# Nanobody design against the ClpS core domain

The target was the adaptor protein ClpS core domain-containing protein from Chamaesiphon.

Target sequence: MSVETIEQRSTSRKLAPNYRVLLHNDDFNSMEHVVQVLMTNIPHMSETKAISVMMEAHQNEMALVIVCNQEHAEHYCDVLKSHGLTSTIEPAE

Starting nanobody, numbered sequentially: DVQLVESGGGLVQPGGSLRLSCAASESIAGILYMAWYRQGPGEQRELVAVIASDGTAHYADSVKGRFTISRDNAKNMVYLLMSNLRPEDTAVYYCNRLKKEPWGQGTQVTVSS

A model of the two together, with the target as the first chain:
Amino acid sequence: MSVETIEQRSTSRKLAPNYRVLLHNDDFNSMEHVVQVLMTNIPHMSETKAISVMMEAHQNEMALVIVCNQEHAEHYCDVLKSHGLTSTIEPAE
Amino acid sequence: DVQLVESGGGLVQPGGSLRLSCAASESIAGILYMAWYRQGPGEQRELVAVIASDGTAHYADSVKGRFTISRDNAKNMVYLLMSNLRPEDTAVYYCNRLKKEPWGQGTQVTVSS
């Protein structure tokens, strides 16, 4: 058993921070491709949500894709990049 | 190459309504997404609404609740019903596939008191 388990009350505020995975606007990928990549690779990503994410990135230069732990966020960011999209991560605060 | 011709624009007062039409030269039934874009003075073209082949519609936050996109695949038409218009809706409106060149001439919408 880890030391962190014993100190849960005092360390609950030190939980590993979640990360935002962001999609950035680009002019090189078709929006149909962006929607398909999101639906295929991001868990629980419906067509409606994927189109919303794509439209927000187009309108505001970036959009939130998912919030998850750092390891997963790095994975999703890498997957999006491997399909030619522009993605970054940042701490969720 | 599908040609798209926009019409229905005009001058309207704030709070007014307009219905834009987009006539396609060929069948759109096989086109997964049709869209309306707009470009205001000195601005970049922005996506306003998307409609999928099954009729499911999606909107930019700035127009949600005020604009309605629809498509009639049998008539090769796409429409944009605009309600409660605001001065910031002033733009040339374009119908297109999702970022498919070329662009038509568009139809001017001017919202001015």

All structures and binding effects described here were computed, and none was measured.

## CDR1 and the target's glutamates

The first mutant, Tyr33→Arg, was predicted to stabilize the complex and became the working design. The tyrosine had packed against target Glu32 and Ile51 and hydrogen-bonded to target Glu47. Arginine formed salt bridges to both glutamates while lying against target Val35 and Ile51, so its charged tip and long aliphatic stem probably suited this mixed surface. Elsewhere, binder Lys100 gained a hydrogen bond to the target's Asp27 backbone, and binder Leu47 stopped packing against target His58.

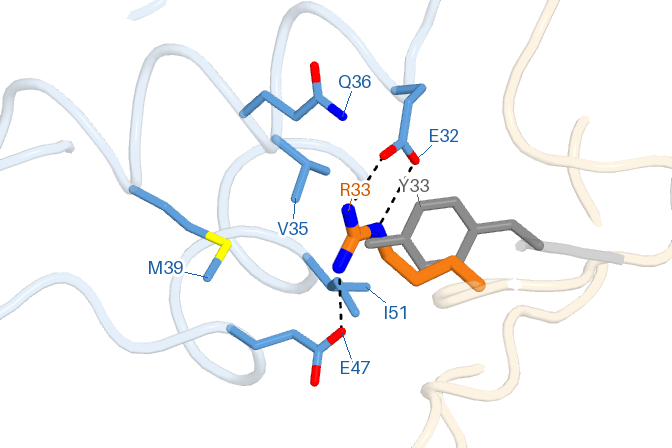
Tyr33→Arg near target Glu32, Val35, Glu47 and Ile51, with the old side chain gray, the new one orange and target residues blue. Here and below, any dashes link polar atoms that lie close in one sampled model; only those that persist from model to model count as bonds in the text.

## CDR2 and the helix bearing target Ile51

The calculation favored Leu32→Arg with His58→Phe, and both were carried forward. Binder residue 32 only grazed target Glu47, before and after. Phe58 covered the same target residues as the histidine: Thr48, Ile51 and Met55. A nonpolar ring may suit that largely hydrophobic patch better, but neither replacement was tested alone.

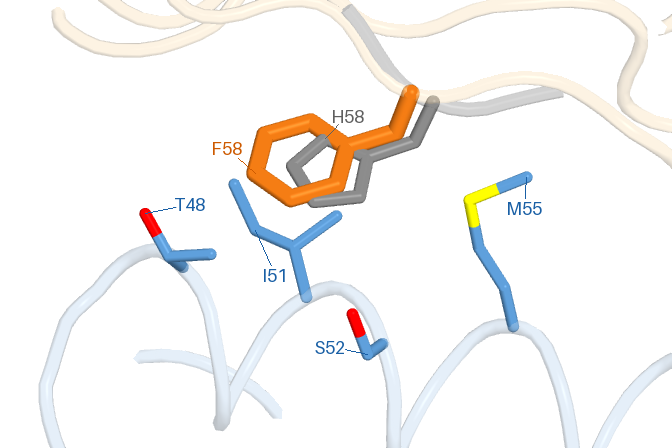
His58→Phe beside target Thr48, Ile51, Ser52 and Met55.

Val50→Asn with Thr56→His was strongly disfavored. Binder Val50 had rested on target Ile51, while binder Thr56 hardly reached target Thr48. The mutant could not be placed reliably, so its contacts were unknown. Burying a polar amide against isoleucine was one possible cost.

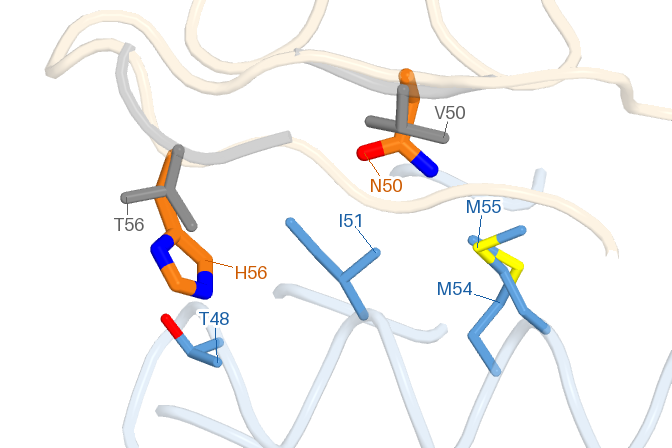
Val50→Asn and Thr56→His overlaid on the earlier pose, near target Thr48, Ile51, Met54 and Met55.

Combining Val50→Thr with Phe58→Met was predicted to destabilize the complex greatly, and no dependable pose emerged. Both original side chains had touched target Ile51. Threonine keeps valine's shape but adds a hydroxyl, and methionine trades a flat ring for a flexible chain. Either could have weakened the hydrophobic contact.

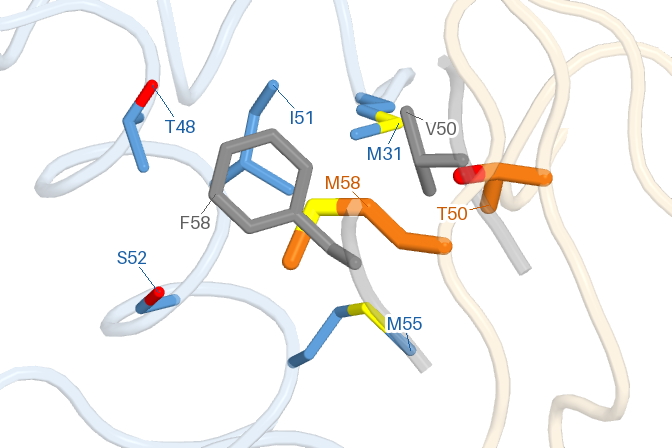
Phe58→Met and Val50→Thr near target Met31, Thr48, Ile51 and Met55.

## The helical surface from target Met31 to Met55

The reversion Arg33→Tyr was disfavored. Tyrosine hydrogen-bonded to target Glu47 and packed against it and Ile51, but gave up the salt bridges and the contact with target Val35. Binder Val50 also lost its contact with Ile51. Although binder Arg32 now paired with Glu47, this apparently did not make up for the charge lost at position 33.

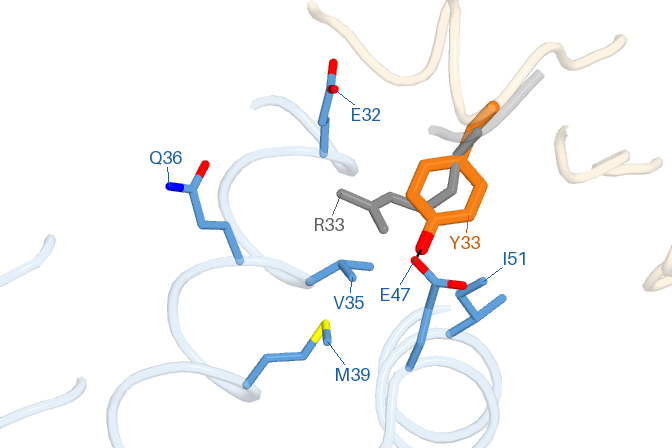
Arg33→Tyr among target Glu32, Val35, Glu47 and Ile51.

In CDR3, Leu98→Arg was predicted to be highly destabilizing. The leucine had packed against target Met31, Glu32 and Met54, with its backbone hydrogen-bonded to the backbone of Met31 and Glu32. The mutant's pose was uncertain, but a long, charged side chain plausibly fitted poorly in this snug site.

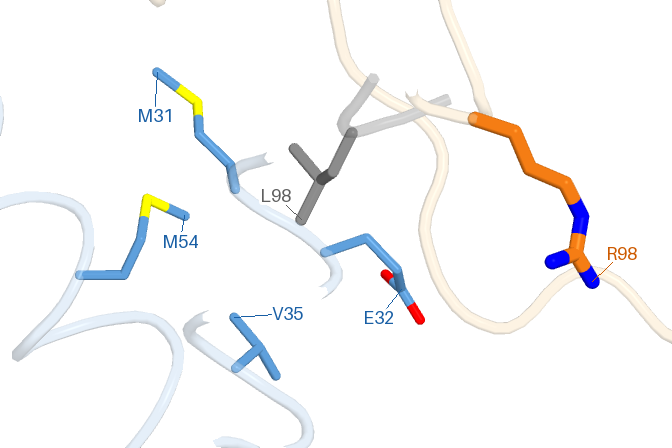
Leu98→Arg overlaid on the earlier pose, near target Met31, Glu32, Val35 and Met54.

The calculation strongly disfavored Phe58→Ser and gave no trustworthy placement for it. Serine is small and polar, and could hardly cover target Thr48, Ile51 and Met55 as the ring had. This single replacement suggested that binder position 58 needed nonpolar bulk.

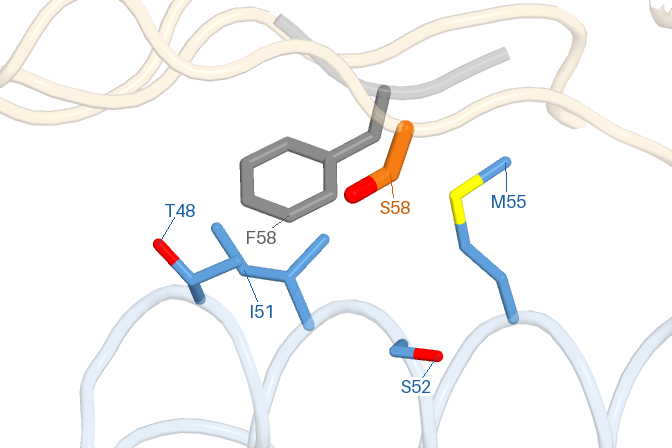
Phe58→Ser beside target Thr48, Ile51, Ser52 and Met55.

Val50→Trp with Thr56→Trp was also heavily disfavored, with no reliable pose. Valine had fitted against target Ile51, and threonine had only brushed target Thr48. Such large rings may have crowded the helix, though their separate effects were unknown.

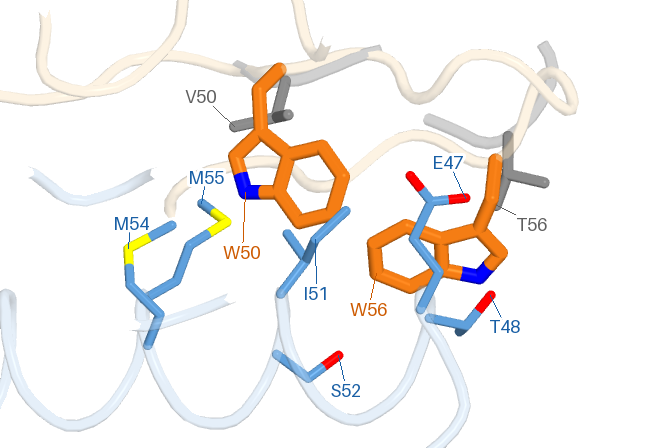
Val50→Trp and Thr56→Trp overlaid on the earlier pose, near target Glu47, Thr48, Ile51 and Met55.

## CDR3 and the loop around target Asp27

Lys99→Phe was predicted to destabilize the complex severely. In the working design, this lysine made only glancing contact with target Ser30, and the mutant's position was unresolved. The contacts therefore did not explain the size of the effect.

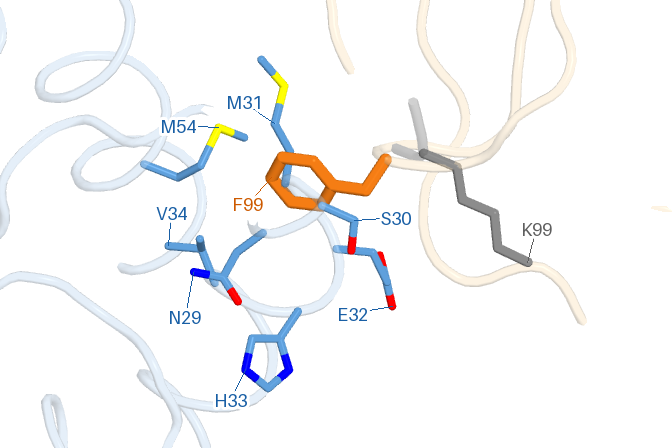
Lys99→Phe overlaid on the earlier pose, near target Asn29, Ser30, Met31 and Glu32.

Next door, Lys100→Ile was predicted to stabilize the complex, and it joined the working design. Lys100 had hydrogen-bonded to the target's Asp27 backbone and packed against target Phe28. Isoleucine lay against target Glu32 instead, while binder Lys99 took over the bond to Asp27 and settled against target Ser30. The loop thus appeared to gain packing without giving up its polar anchor.

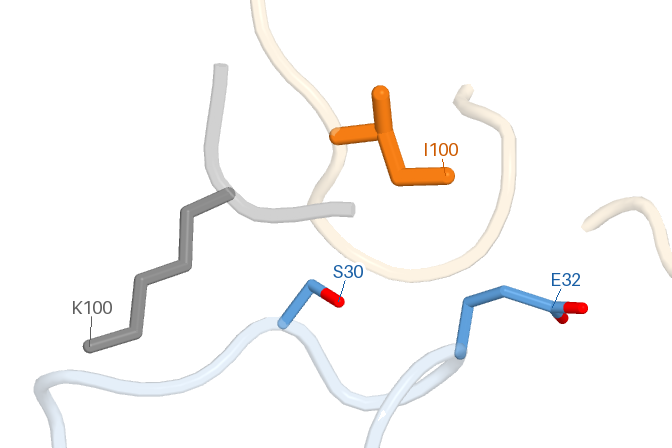
Lys100→Ile near target Ser30 and Glu32, with the old binder overlaid on the new pose.

## CDR1 and CDR2 around target Glu47

Ala52→Val with Ser53→Asn was favored, and the working design took on both. The alanine had scarcely reached target Glu47 and Ile51, whereas valine packed against Glu47. Binder residue 53 had no persistent target contact in either form. Binder Arg32 gained a salt bridge to Glu47, and binder Leu98 lost contact with target Met54. Closer contact around Glu47 may explain the gain, but the two replacements were not separated.

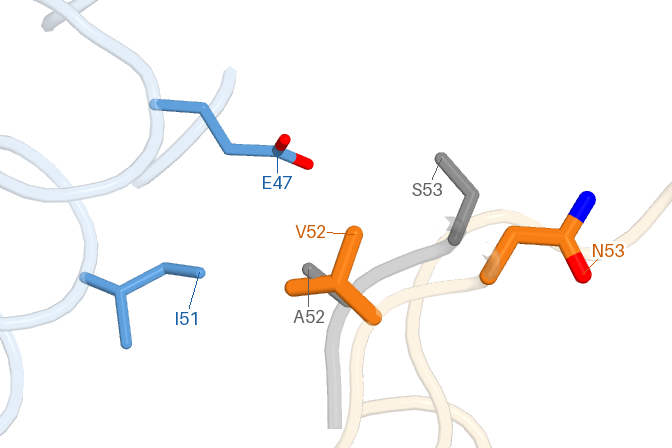
Ala52→Val and Ser53→Asn, shown with target Glu47 and Ile51.

A large destabilization was predicted for Arg33→Leu with Phe58→Ile. Leu33 packed against target Met31, Glu32 and Val35 but could form no salt bridges. Ile58 kept target Ile51 and Met55 but lost Thr48. Other contacts shifted: binder Val50 reached target Met55, for example, while binder Tyr37 left target Met31 and binder Asp61 lost its backbone hydrogen bond to target Gln59. The new packing seemingly could not replace the lost charge pairing and ring coverage.

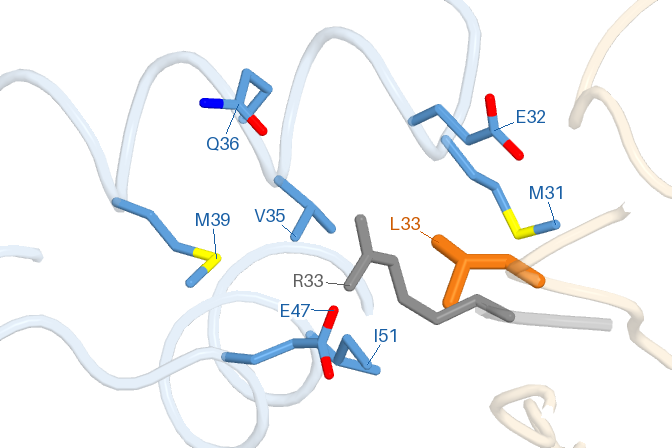
Arg33→Leu among target Met31, Glu32, Val35, Glu47 and Ile51.

## Contacts with target Met31 and Met55

Leu98→Ile was strongly disfavored and yielded no credible pose. Leucine had packed against target Met31 and Glu32 and made backbone hydrogen bonds with them. Isoleucine is similarly hydrophobic but branches closer to the backbone, which might disturb that pairing. Together with the arginine result, this suggested that shape mattered here.

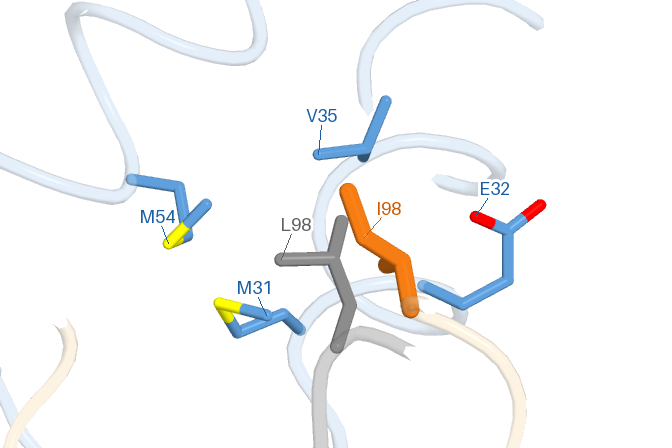
Leu98→Ile beside target Met31, Glu32, Val35 and Met54.

Arg32→Phe with Tyr59→Trp was predicted to destabilize the complex markedly, and the mutant could not be positioned with confidence. Phenylalanine could not keep the arginine's salt bridge to target Glu47. Binder Tyr59 had only skimmed target Met55, but its larger replacement could also have contributed.

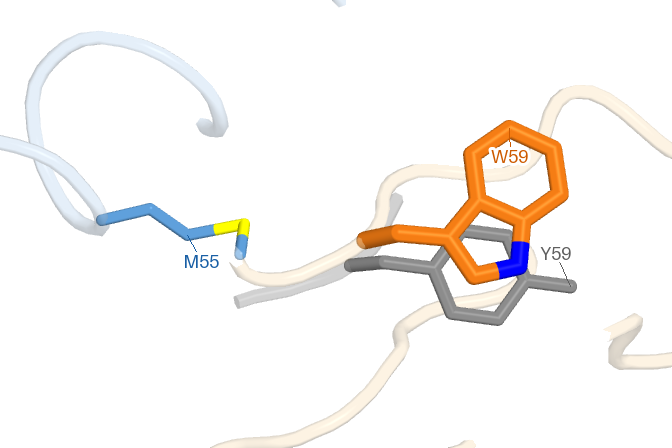
Tyr59→Trp beside target Met55.

The calculation heavily disfavored Lys99→Thr with Ile100→Tyr. Lys99 had hydrogen-bonded to the target's Asp27 backbone and packed against target Ser30 and Met31, whereas the shorter threonine only brushed Ser30. Tyr100 lay against target Asn29 and Ser30 rather than Glu32. Binder Arg33, Tyr37 and Val50 also lost packing contacts, suggesting that the disturbance spread beyond CDR3.

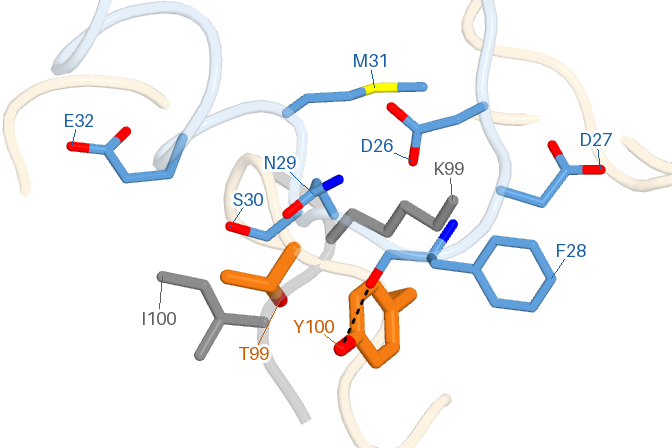
Lys99→Thr and Ile100→Tyr along the target segment from Asp26 to Glu32.

## The surface between target Glu32 and Ile51

Arg33→Tyr with Asp54→Gly was predicted to be strongly destabilizing. Tyrosine packed against target Glu32, Glu47 and Ile51 and hydrogen-bonded to Glu47, but again lacked the salt bridges. Binder Val50, Val52 and Ile100 lost their packing as well. Binder residue 54 had no lasting target contact before or after. The penalty exceeded that of the earlier reversion, but the working design had changed since then, so glycine could not be singled out.

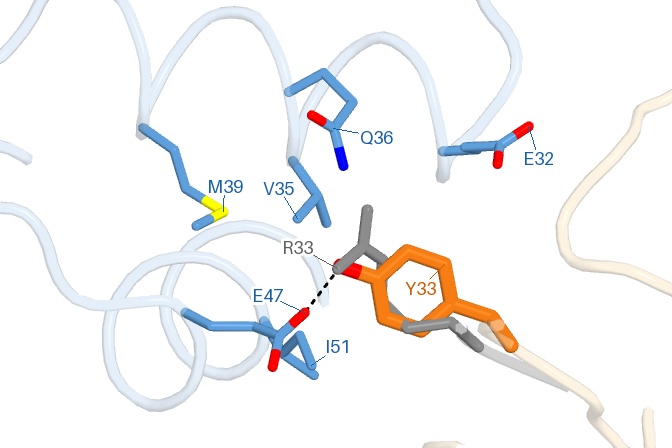
Arg33→Tyr beside target Glu32, Val35, Glu47 and Ile51.

Val52→His was strongly disfavored, and its pose remained undetermined. Valine had packed against target Glu47, the partner of binder Arg32 and Arg33. A larger, polar ring may have crowded that arrangement.

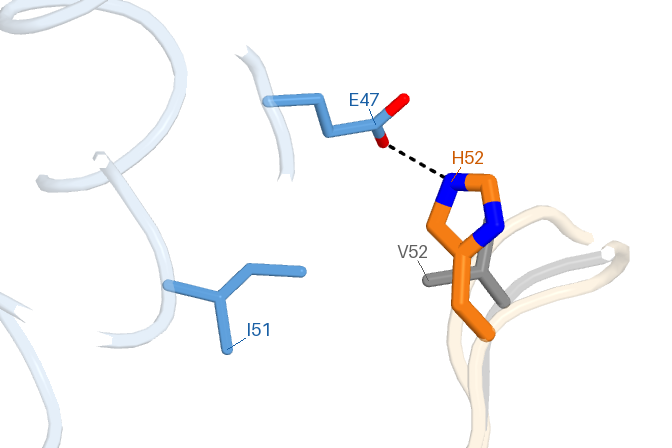
Val52→His near target Glu47 and Ile51.

## The whole interface

The best design carried Leu32→Arg, Tyr33→Arg, Ala52→Val, Ser53→Asn, His58→Phe and Lys100→Ile. The calculation favored it greatly over the starting nanobody and modelled its interface with confidence.

Final sequence: DVQLVESGGGLVQPGGSLRLSCAASESIAGIRRMAWYRQGPGEQRELVAVIVNDGTAFYADSVKGRFTISRDNAKNMVYLLMSNLRPEDTAVYYCNRLKIEPWGQGTQVTVSS

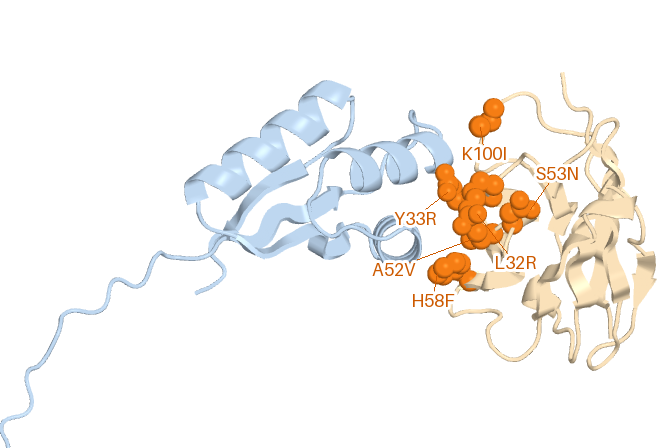
The final complex, with the target pale blue, the binder pale orange and the side chains that differ from the start as orange spheres.

The predictions favored positive charge facing the target's glutamates. The clearest case was binder Arg33, which bridged Glu32 and Glu47, with binder Arg32 also pairing with Glu47. Along the helix bearing target Thr48, Ile51 and Met55, they favored a nonpolar ring at binder position 58 and compact valines at 50 and 52. Binder framework residues Tyr37 and Leu47, never varied, packed against target Met31.

In CDR3, the predictions favored Leu98 against target Met31 and Glu32, Lys99 reaching the target's Asp27 backbone, and hydrophobic Ile100 against target Glu32. The changes to avoid were removing the charge at binder position 33, swapping Leu98 even for its isomer, putting serine at 58 or histidine at 52, and placing phenylalanine at 99. Polar or bulky residues at 50 and the loss of Arg32 were also disfavored, although only in combination with other replacements.